# Shaping a minibinder against a putative Streptomyces acetyltransferase

## The starting design

The starting design is a 92-residue minibinder that meets its target, a putative acetyltransferase from Streptomyces, with helices, a loop and a strand.

Target sequence: MGFTTLEGDPPQGVLGMMFVDPDAIGKGVGRLLFQHAVATARPLGFTQFTIDADPHAEPFYEAMGAVPVGVVPSGSIPGRTLTQLLRSIPG

Starting binder: MSPFLRFLRENGQNLPEGITERDARRLRRLYRRLRRVIERDPRRARRIARRILRIYLRAIRRRPGRSILFVEGRTYDFRFRPGEEEEDEEEQ

Computed backbone of the complex, before any changes:
Amino acid sequence: MGFTTLEGDPPQGVLGMMFVDPDAIGKGVGRLLFQHAVATARPLGFTQFTIDADPHAEPFYEAMGAVPVGVVPSGSIPGRTLTQLLRSIPG
Amino acid sequence: MSPFLRFLRENGQNLPEGITERDARRLRRLYRRLRRVIERDPRRARRIARRILRIYLRAIRRRPGRSILFVEGRTYDFRFRPGEEEEDEEEQ
């Protein structure tokens, strides 16, 4: 399947990476990983996290309930920007 | 951009820009190894999880701190500082 990372201290974090095994791409793994990350982050004390989304991934994170809150410059690719999204973790 | 990295990014991955093709191949290999040992060798699984997080933290060139890996229904929670191996190994 894959893995995802969360960095920072509660209550605010950054979901910095989502990696899906190439053999599992197209099987809904990203949704499972994201939902699992939210479910696990809540008891750890996180109330929100941000995602700096690759353009290909932005619609995915919006479908997962994250809301665009800004744009950040790409650090590696000149002239490219990333959408920063915020996912609230109620409860 | 390499064909492997392009394929990953076009198929729903969210990888920091500092991840090279070599890093992505290493991450896949480490993830698959972690999955194989996660149930039967927890100490090795945690060491592999630490390596995955080190690749990620180096790639983002961010000041390390608390980083958590979510994989296969488990969490691996680490605290990283520049130049430190582990603070948690001090049990005294």

All structures and binding outcomes here come from computed predictions, not measurements.

The binder's first strand pairs with the target's edge strand, with backbone hydrogen bonds from binder R66, I68 and F70 to target G8, L6 and T4. The loop containing binder Q13 to E17 runs along target M17 to V20 and reaches target S74. The binder's helices cover target F3, M17, F19 and P22. Each step alters the best design so far, called the current lead.

## Step 1: I68→T

Binder I68 pairs its backbone with target L6 and rests its side chain on target F46. The binder bearing I68→T is predicted to engage the target about as tightly as the current lead, which stays unchanged.

Threonine loses the F46 contact but keeps the backbone bond. Like isoleucine, it is β-branched and suits a strand, which may be enough here.

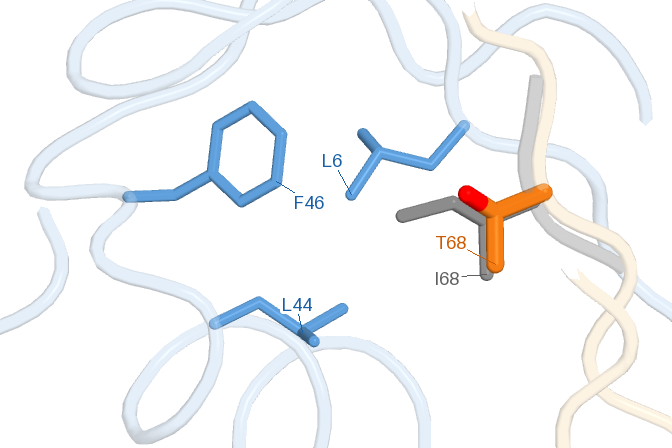
I68→T beside target L6, L44 and F46, with the old side chain gray, the new one orange and the target's residues blue. Here and below, any dashes link polar atoms that lie close in one sampled model; the text follows the consensus of the predictions, so the two can differ.

## Step 2: Q13→I/L69→I

Binder Q13 lies against target F19 and V20 and hydrogen-bonds to the V20 backbone, while binder L69 touches target F3. The variant is predicted to preserve affinity and is not carried forward.

I13 retains the packing without the hydrogen bond, and I69 reaches target T5 as well as F3. Small losses and gains may cancel.

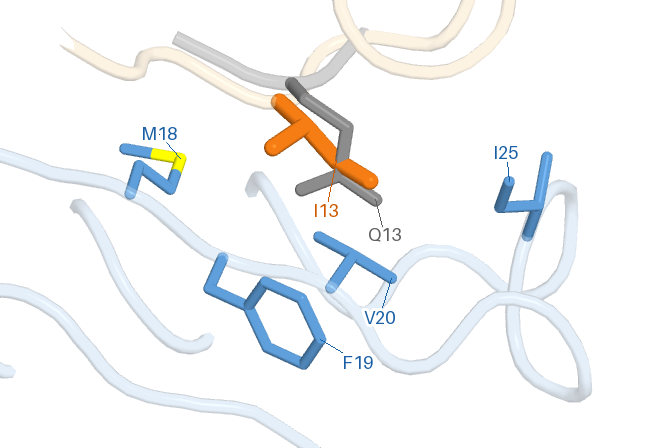
Q13→I near target M18, F19, V20 and I25.

## Step 3: R9→Y/R32→D

Binder R9 forms a salt bridge with target D54, though it also lies near the positive target R80. Binder R32 bridges to target D21 and D23. With R9→Y/R32→D in place, predicted binding is far worse, and the current lead stands.

No reliable bound arrangement emerges. Both arginines are gone, and an aspartate at binder position 32 would face an acidic patch. Repulsion is plausible, but neither change is tested alone.

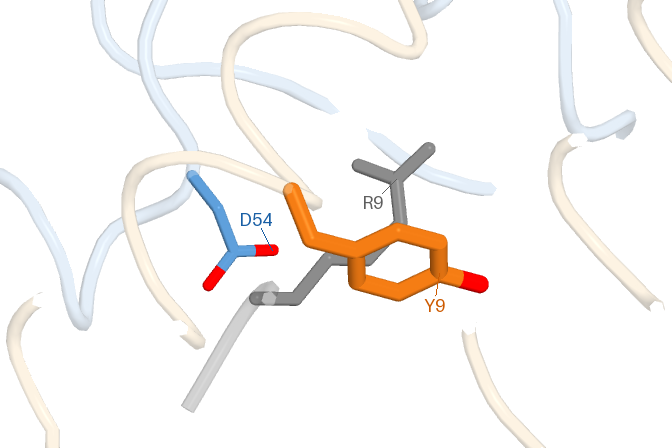
R9→Y with target D54.

## Step 4: S67→A/E72→D

Binder S67 only grazes target L6 and E7, and binder E72 scarcely reaches target M1 and G2. Once both changes are made, the binder is expected to hold the target more loosely, so they are dropped.

The binder docks differently, with A67 brushing target T4 and T5 and D72 finding no steady partner. The faint original contacts do not explain so broad a rearrangement.

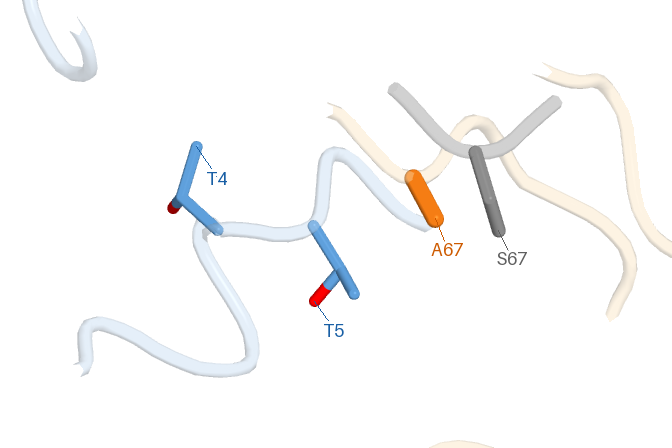
S67→A near target T4 and T5, with the old binder laid onto the new pose.

## Step 5: R66→W/F70→Y

Binder R66 pairs with the backbone of target G8. Binder F70 pairs with target T4 and packs against target L6 and T40. The binder bearing R66→W/F70→Y is predicted to engage less tightly than the current lead and is set aside.

The strand slips by two residues: W66 now pairs with target L6, and Y70 with target G2. Both rings find hydrophobic partners, but binder N11, Q13 and L15 lose contacts elsewhere. The new packing probably fails to repay the shift in register.

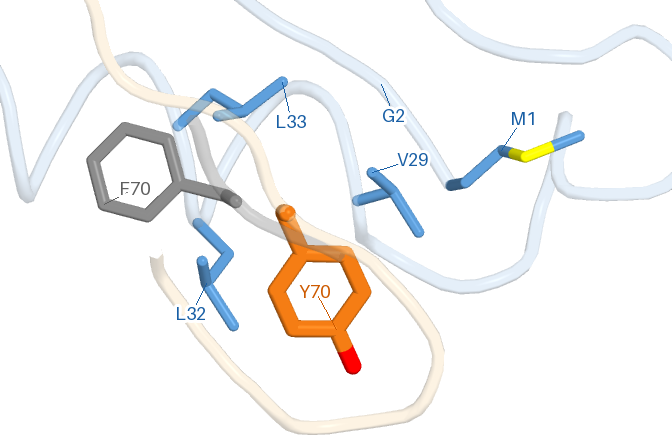
F70→Y near target M1, G2, V29, L32 and L33, with the old binder laid onto the new pose.

## Step 6: E72→N

Binder E72 sits in a loop at the fringe of target M1 and G2. Variant E72→N is modelled as affinity-preserving, and the current lead remains.

Asparagine just skims target G2, so the charge at this position seems to matter little.

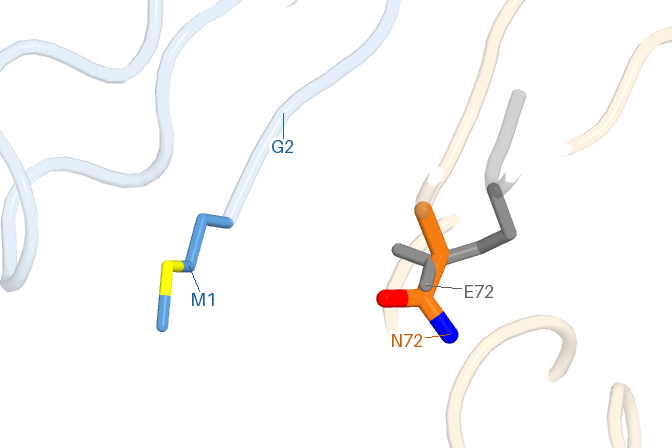
E72→N beside target M1 and G2.

## Step 7: E17→Y/F70→Q

Binder E17 hydrogen-bonds to target S74 and touches target S76, while binder F70 lies on target L6 and T40. With E17→Y/F70→Q in place, the target is predicted to be engaged better, and this variant becomes the current lead.

Y17 hydrogen-bonds to target D54 and R80 and packs among target S74, I77 and L82. Q70 keeps the backbone bond to target T4 and settles against target H36 and T40. Tyrosine suits a mixed polar and hydrophobic pocket, and glutamine may fit its partly polar neighbours better than phenylalanine. This step cannot separate their contributions.

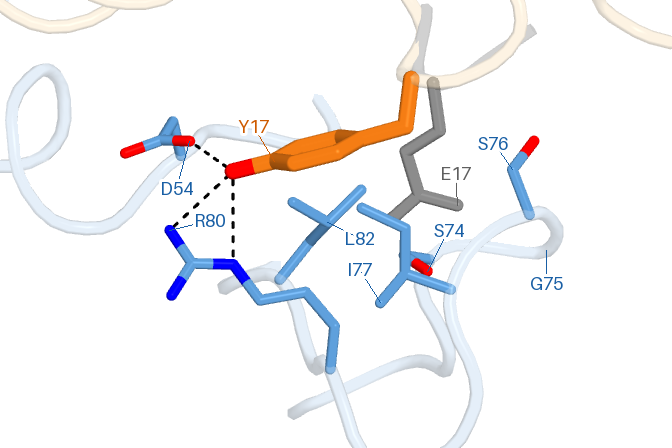
E17→Y among target D54, S74, I77, R80 and L82.

## Step 8: Y17→E/Q70→L

Binder Y17 occupies the pocket by target D54 and R80, and binder Q70 rests on target H36 and T40. After Y17→E/Q70→L, the binder is expected to bind about as before, so Y17 and Q70 stay.

Glutamate forms a salt bridge with target R80 and hydrogen bonds to target S74 and the backbone of target G75 and S76. Leucine packs on target H36, A37 and T40. Position 70 apparently need not be polar, and replacing its aromatic ring may be what helped.

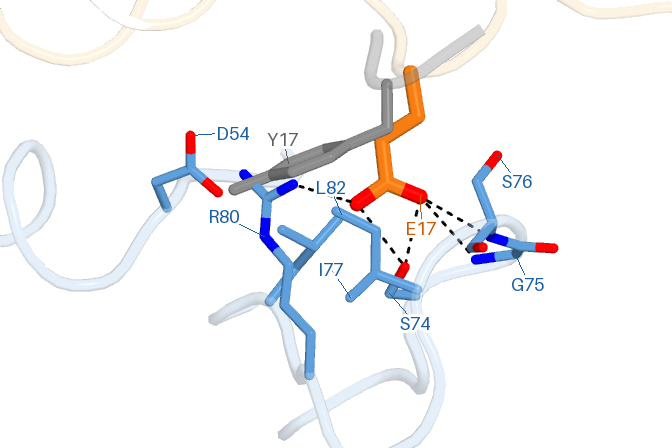
Y17→E among target D54, S74, G75, S76 and R80.

## Step 9: S67→L/I68→M

In the current lead, binder S67 hydrogen-bonds to target E7, and binder I68 packs on target L6 and F46 while pairing with the L6 backbone. The binder bearing S67→L/I68→M is predicted to engage far less tightly and is discarded.

Its position on the target becomes uncertain. Either change could disturb the strand pairing, since both lie within it.

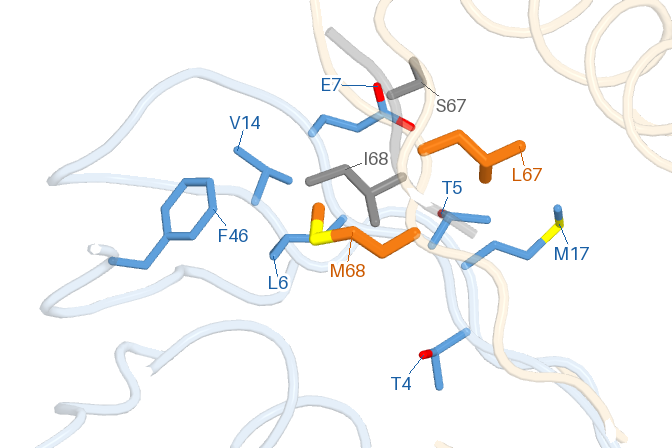
S67→L/I68→M near target L6, E7 and F46, with the variant laid onto the earlier design's pose.

## Step 10: R28→W/S67→L

Binder R28, on the second helix, lies across target F19 and P22, and binder S67 hydrogen-bonds to target E7. The variant is predicted to enhance affinity and takes over as the current lead.

Tryptophan covers F19 and P22 and adds a hydrogen bond to target D21, while leucine packs along target E7. A broad ring with a hydrogen-bond donor plausibly suits this patch, although the credit belongs to the pair. Binder R32 loses its salt bridges, so these appear dispensable. Because L67 is tolerated here, suspicion for step 9 falls on I68→M.

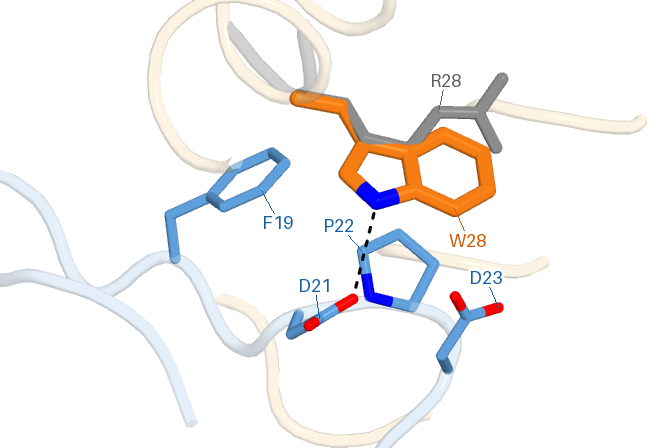
R28→W against target F19, D21, P22 and D23.

## Step 11: Y56→F/P64→Y

Binder Y56 packs on target T5, E7, G16 and M17 and hydrogen-bonds to E7, which binder P64 also touches. With Y56→F/P64→Y in place, predicted engagement is about as good as that of the current lead, which is retained.

F56 holds only target G16 and M17, and Y64 has no lasting contact. The ring seems to matter more than the tyrosine hydroxyl.

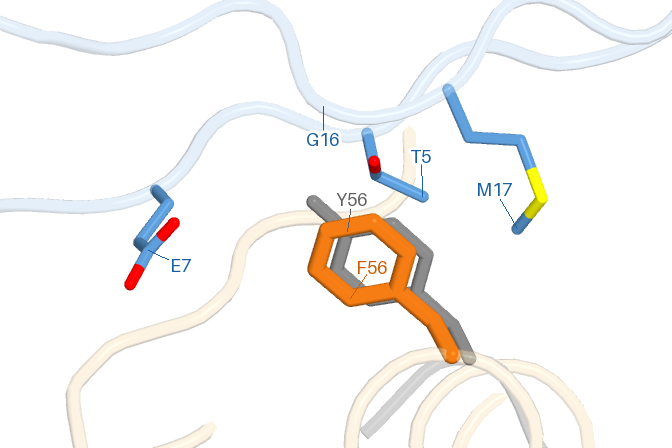
Y56→F beside target T5, E7, G16 and M17.

## Step 12: Y56→D

Binder Y56 spans the surface between target T5, E7, G16 and M17. Once it becomes aspartate, the binder is predicted to bind more loosely, and tyrosine is kept.

The short side chain gives up that packing and puts a negative charge near target E7. Lost coverage and repulsion probably both contribute.

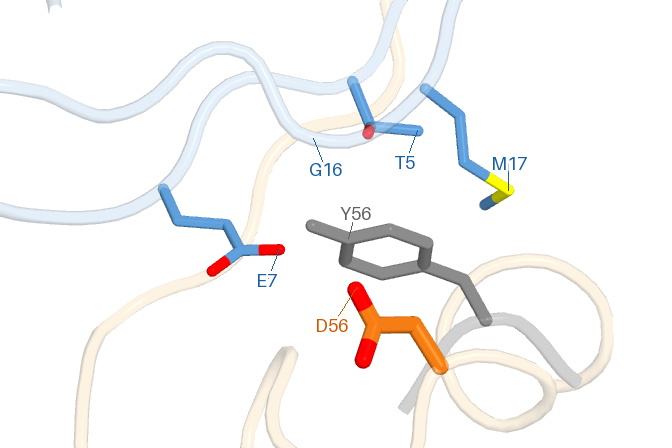
Y56→D beside target T5, E7, G16 and M17.

## Step 13: L15→F/Y56→H

Binder L15 touches target M17 and F19, and binder Y56 covers the neighbouring patch from target M17 to E7. The binder bearing L15→F/Y56→H is expected to engage about as tightly as the current lead and does not replace it.

F15 retains only target F19. Histidine reproduces the tyrosine's packing and hydrogen-bonds to target T5 and E7. Together, the variants at position 56 suggest a preference for a ring, polar or not.

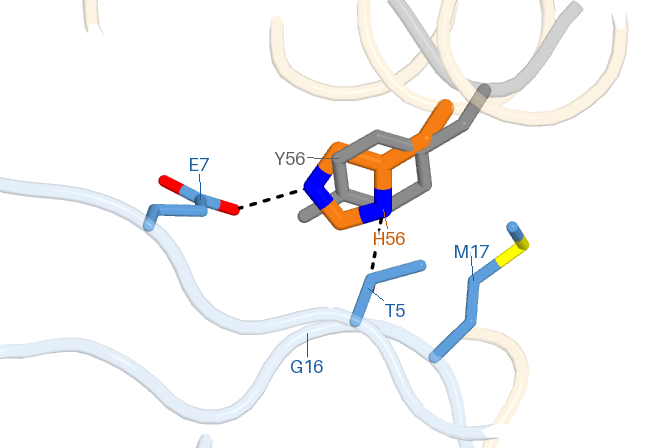
Y56→H beside target T5, E7, G16 and M17.

## Step 14: R66→F/L69→Y

Binder R66 pairs with the target G8 backbone and now forms a salt bridge with target D9. Binder L69 rests on target F3. The variant is modelled as strongly affinity-lowering and is dropped.

The complex has no dependable predicted arrangement. Phenylalanine cannot form the salt bridge, and tyrosine may crowd target F3. As in step 5, aromatic changes on this strand fare poorly as a pair, without revealing which is responsible.

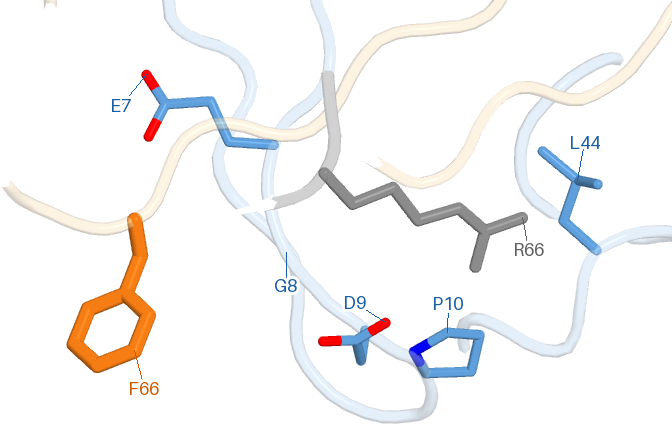
R66→F near target E7, G8, D9, P10 and L44, with the variant laid onto the earlier design's pose.

## Step 15: Q13→S

Binder Q13 packs on target F19 and V20 and hydrogen-bonds to the V20 backbone. With Q13→S in place, the target is predicted to be engaged better, making this the current lead.

Serine keeps the hydrogen bond and sheds the packing. Meanwhile, binder L8 reaches target F19, binder F4 regains target P22, and binder N14 hydrogen-bonds to target Y61. A smaller polar residue may let its neighbours settle closer, which the bulkier isoleucine of step 2 would not.

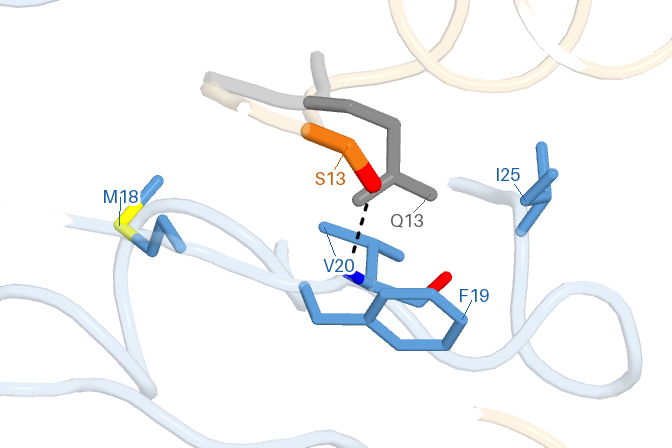
Q13→S near target M18, F19, V20 and I25.

## Step 16: I68→M

Binder I68 pairs with target L6 and packs against it and target F46. Once methionine replaces it, the binder is predicted to bind far more loosely, so isoleucine stays.

No trustworthy docking is found, and this single change is enough to account for step 9. Threonine was tolerated despite losing target F46, so the likely requirement is a compact, β-branched shape, which the long, flexible methionine lacks.

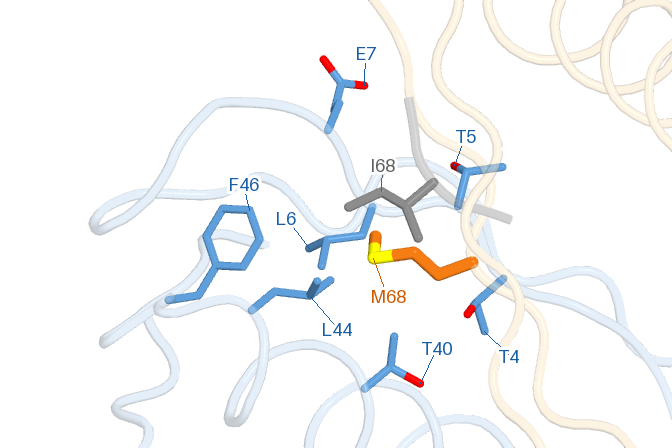
I68→M near target L6, T40, L44 and F46, with the variant laid onto the earlier design's pose.

## Step 17: Y17→E

Binder Y17 hydrogen-bonds to target D54 and R80 and packs on target I77 and L82. The binder bearing Y17→E is predicted to engage about as tightly as the current lead, which keeps its tyrosine.

Glutamate again bridges to target R80 and bonds with the target loop from S74 to S76. The two residues seem to be comparable solutions. This points to F70→Q as the likelier source of the gain in step 7, although the surrounding design has since changed.

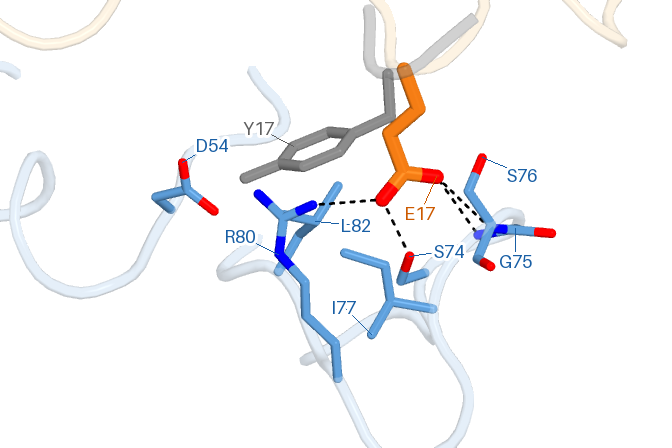
Y17→E among target D54, S74, G75, S76 and R80.

## The final design

The best design is the lead from step 15, carrying Q13→S/E17→Y/R28→W/S67→L/F70→Q. Its interface is confidently modelled, and its predicted binding is far better than that of the starting design.

Final binder: MSPFLRFLRENGSNLPYGITERDARRLWRLYRRLRRVIERDPRRARRIARRILRIYLRAIRRRPGRLILQVEGRTYDFRFRPGEEEEDEEEQ

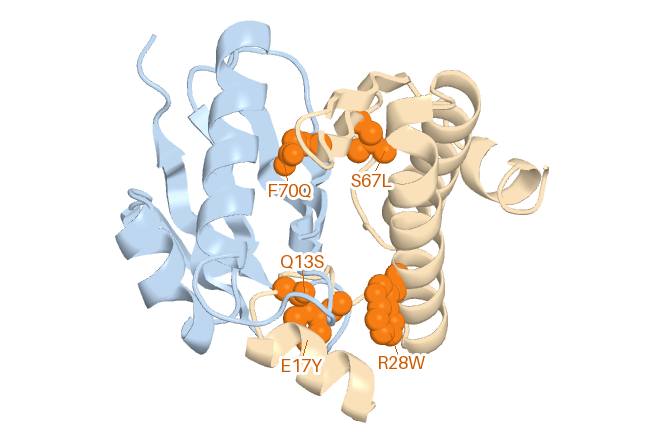
The final complex, with the target pale blue, the binder pale orange and side chains that differ from the start as orange spheres.

## What this target wants from a binder

The predictions favor a strand paired in register with target T4, L6 and G8. Along it, they favor β-branched isoleucine or threonine at binder position 68, leucine or isoleucine at 69 against target F3, and glutamine or leucine at 70 beside target H36 and T40.

Beyond the strand, they favor a ring at binder position 56 over target G16 and M17, and a small hydrogen-bonding residue at 13 facing the target V20 backbone. Tryptophan at binder position 28, over target F19 and P22, is favored together with leucine at 67. Binder position 17 accepts tyrosine or glutamate near target R80.

The predictions disfavor methionine at binder position 68 and aspartate at 56, near target E7. With less certainty, because these changes came in pairs, they also argue against new aromatic residues at 66 and 69, and against an acidic residue at 32 facing target D21 and D23.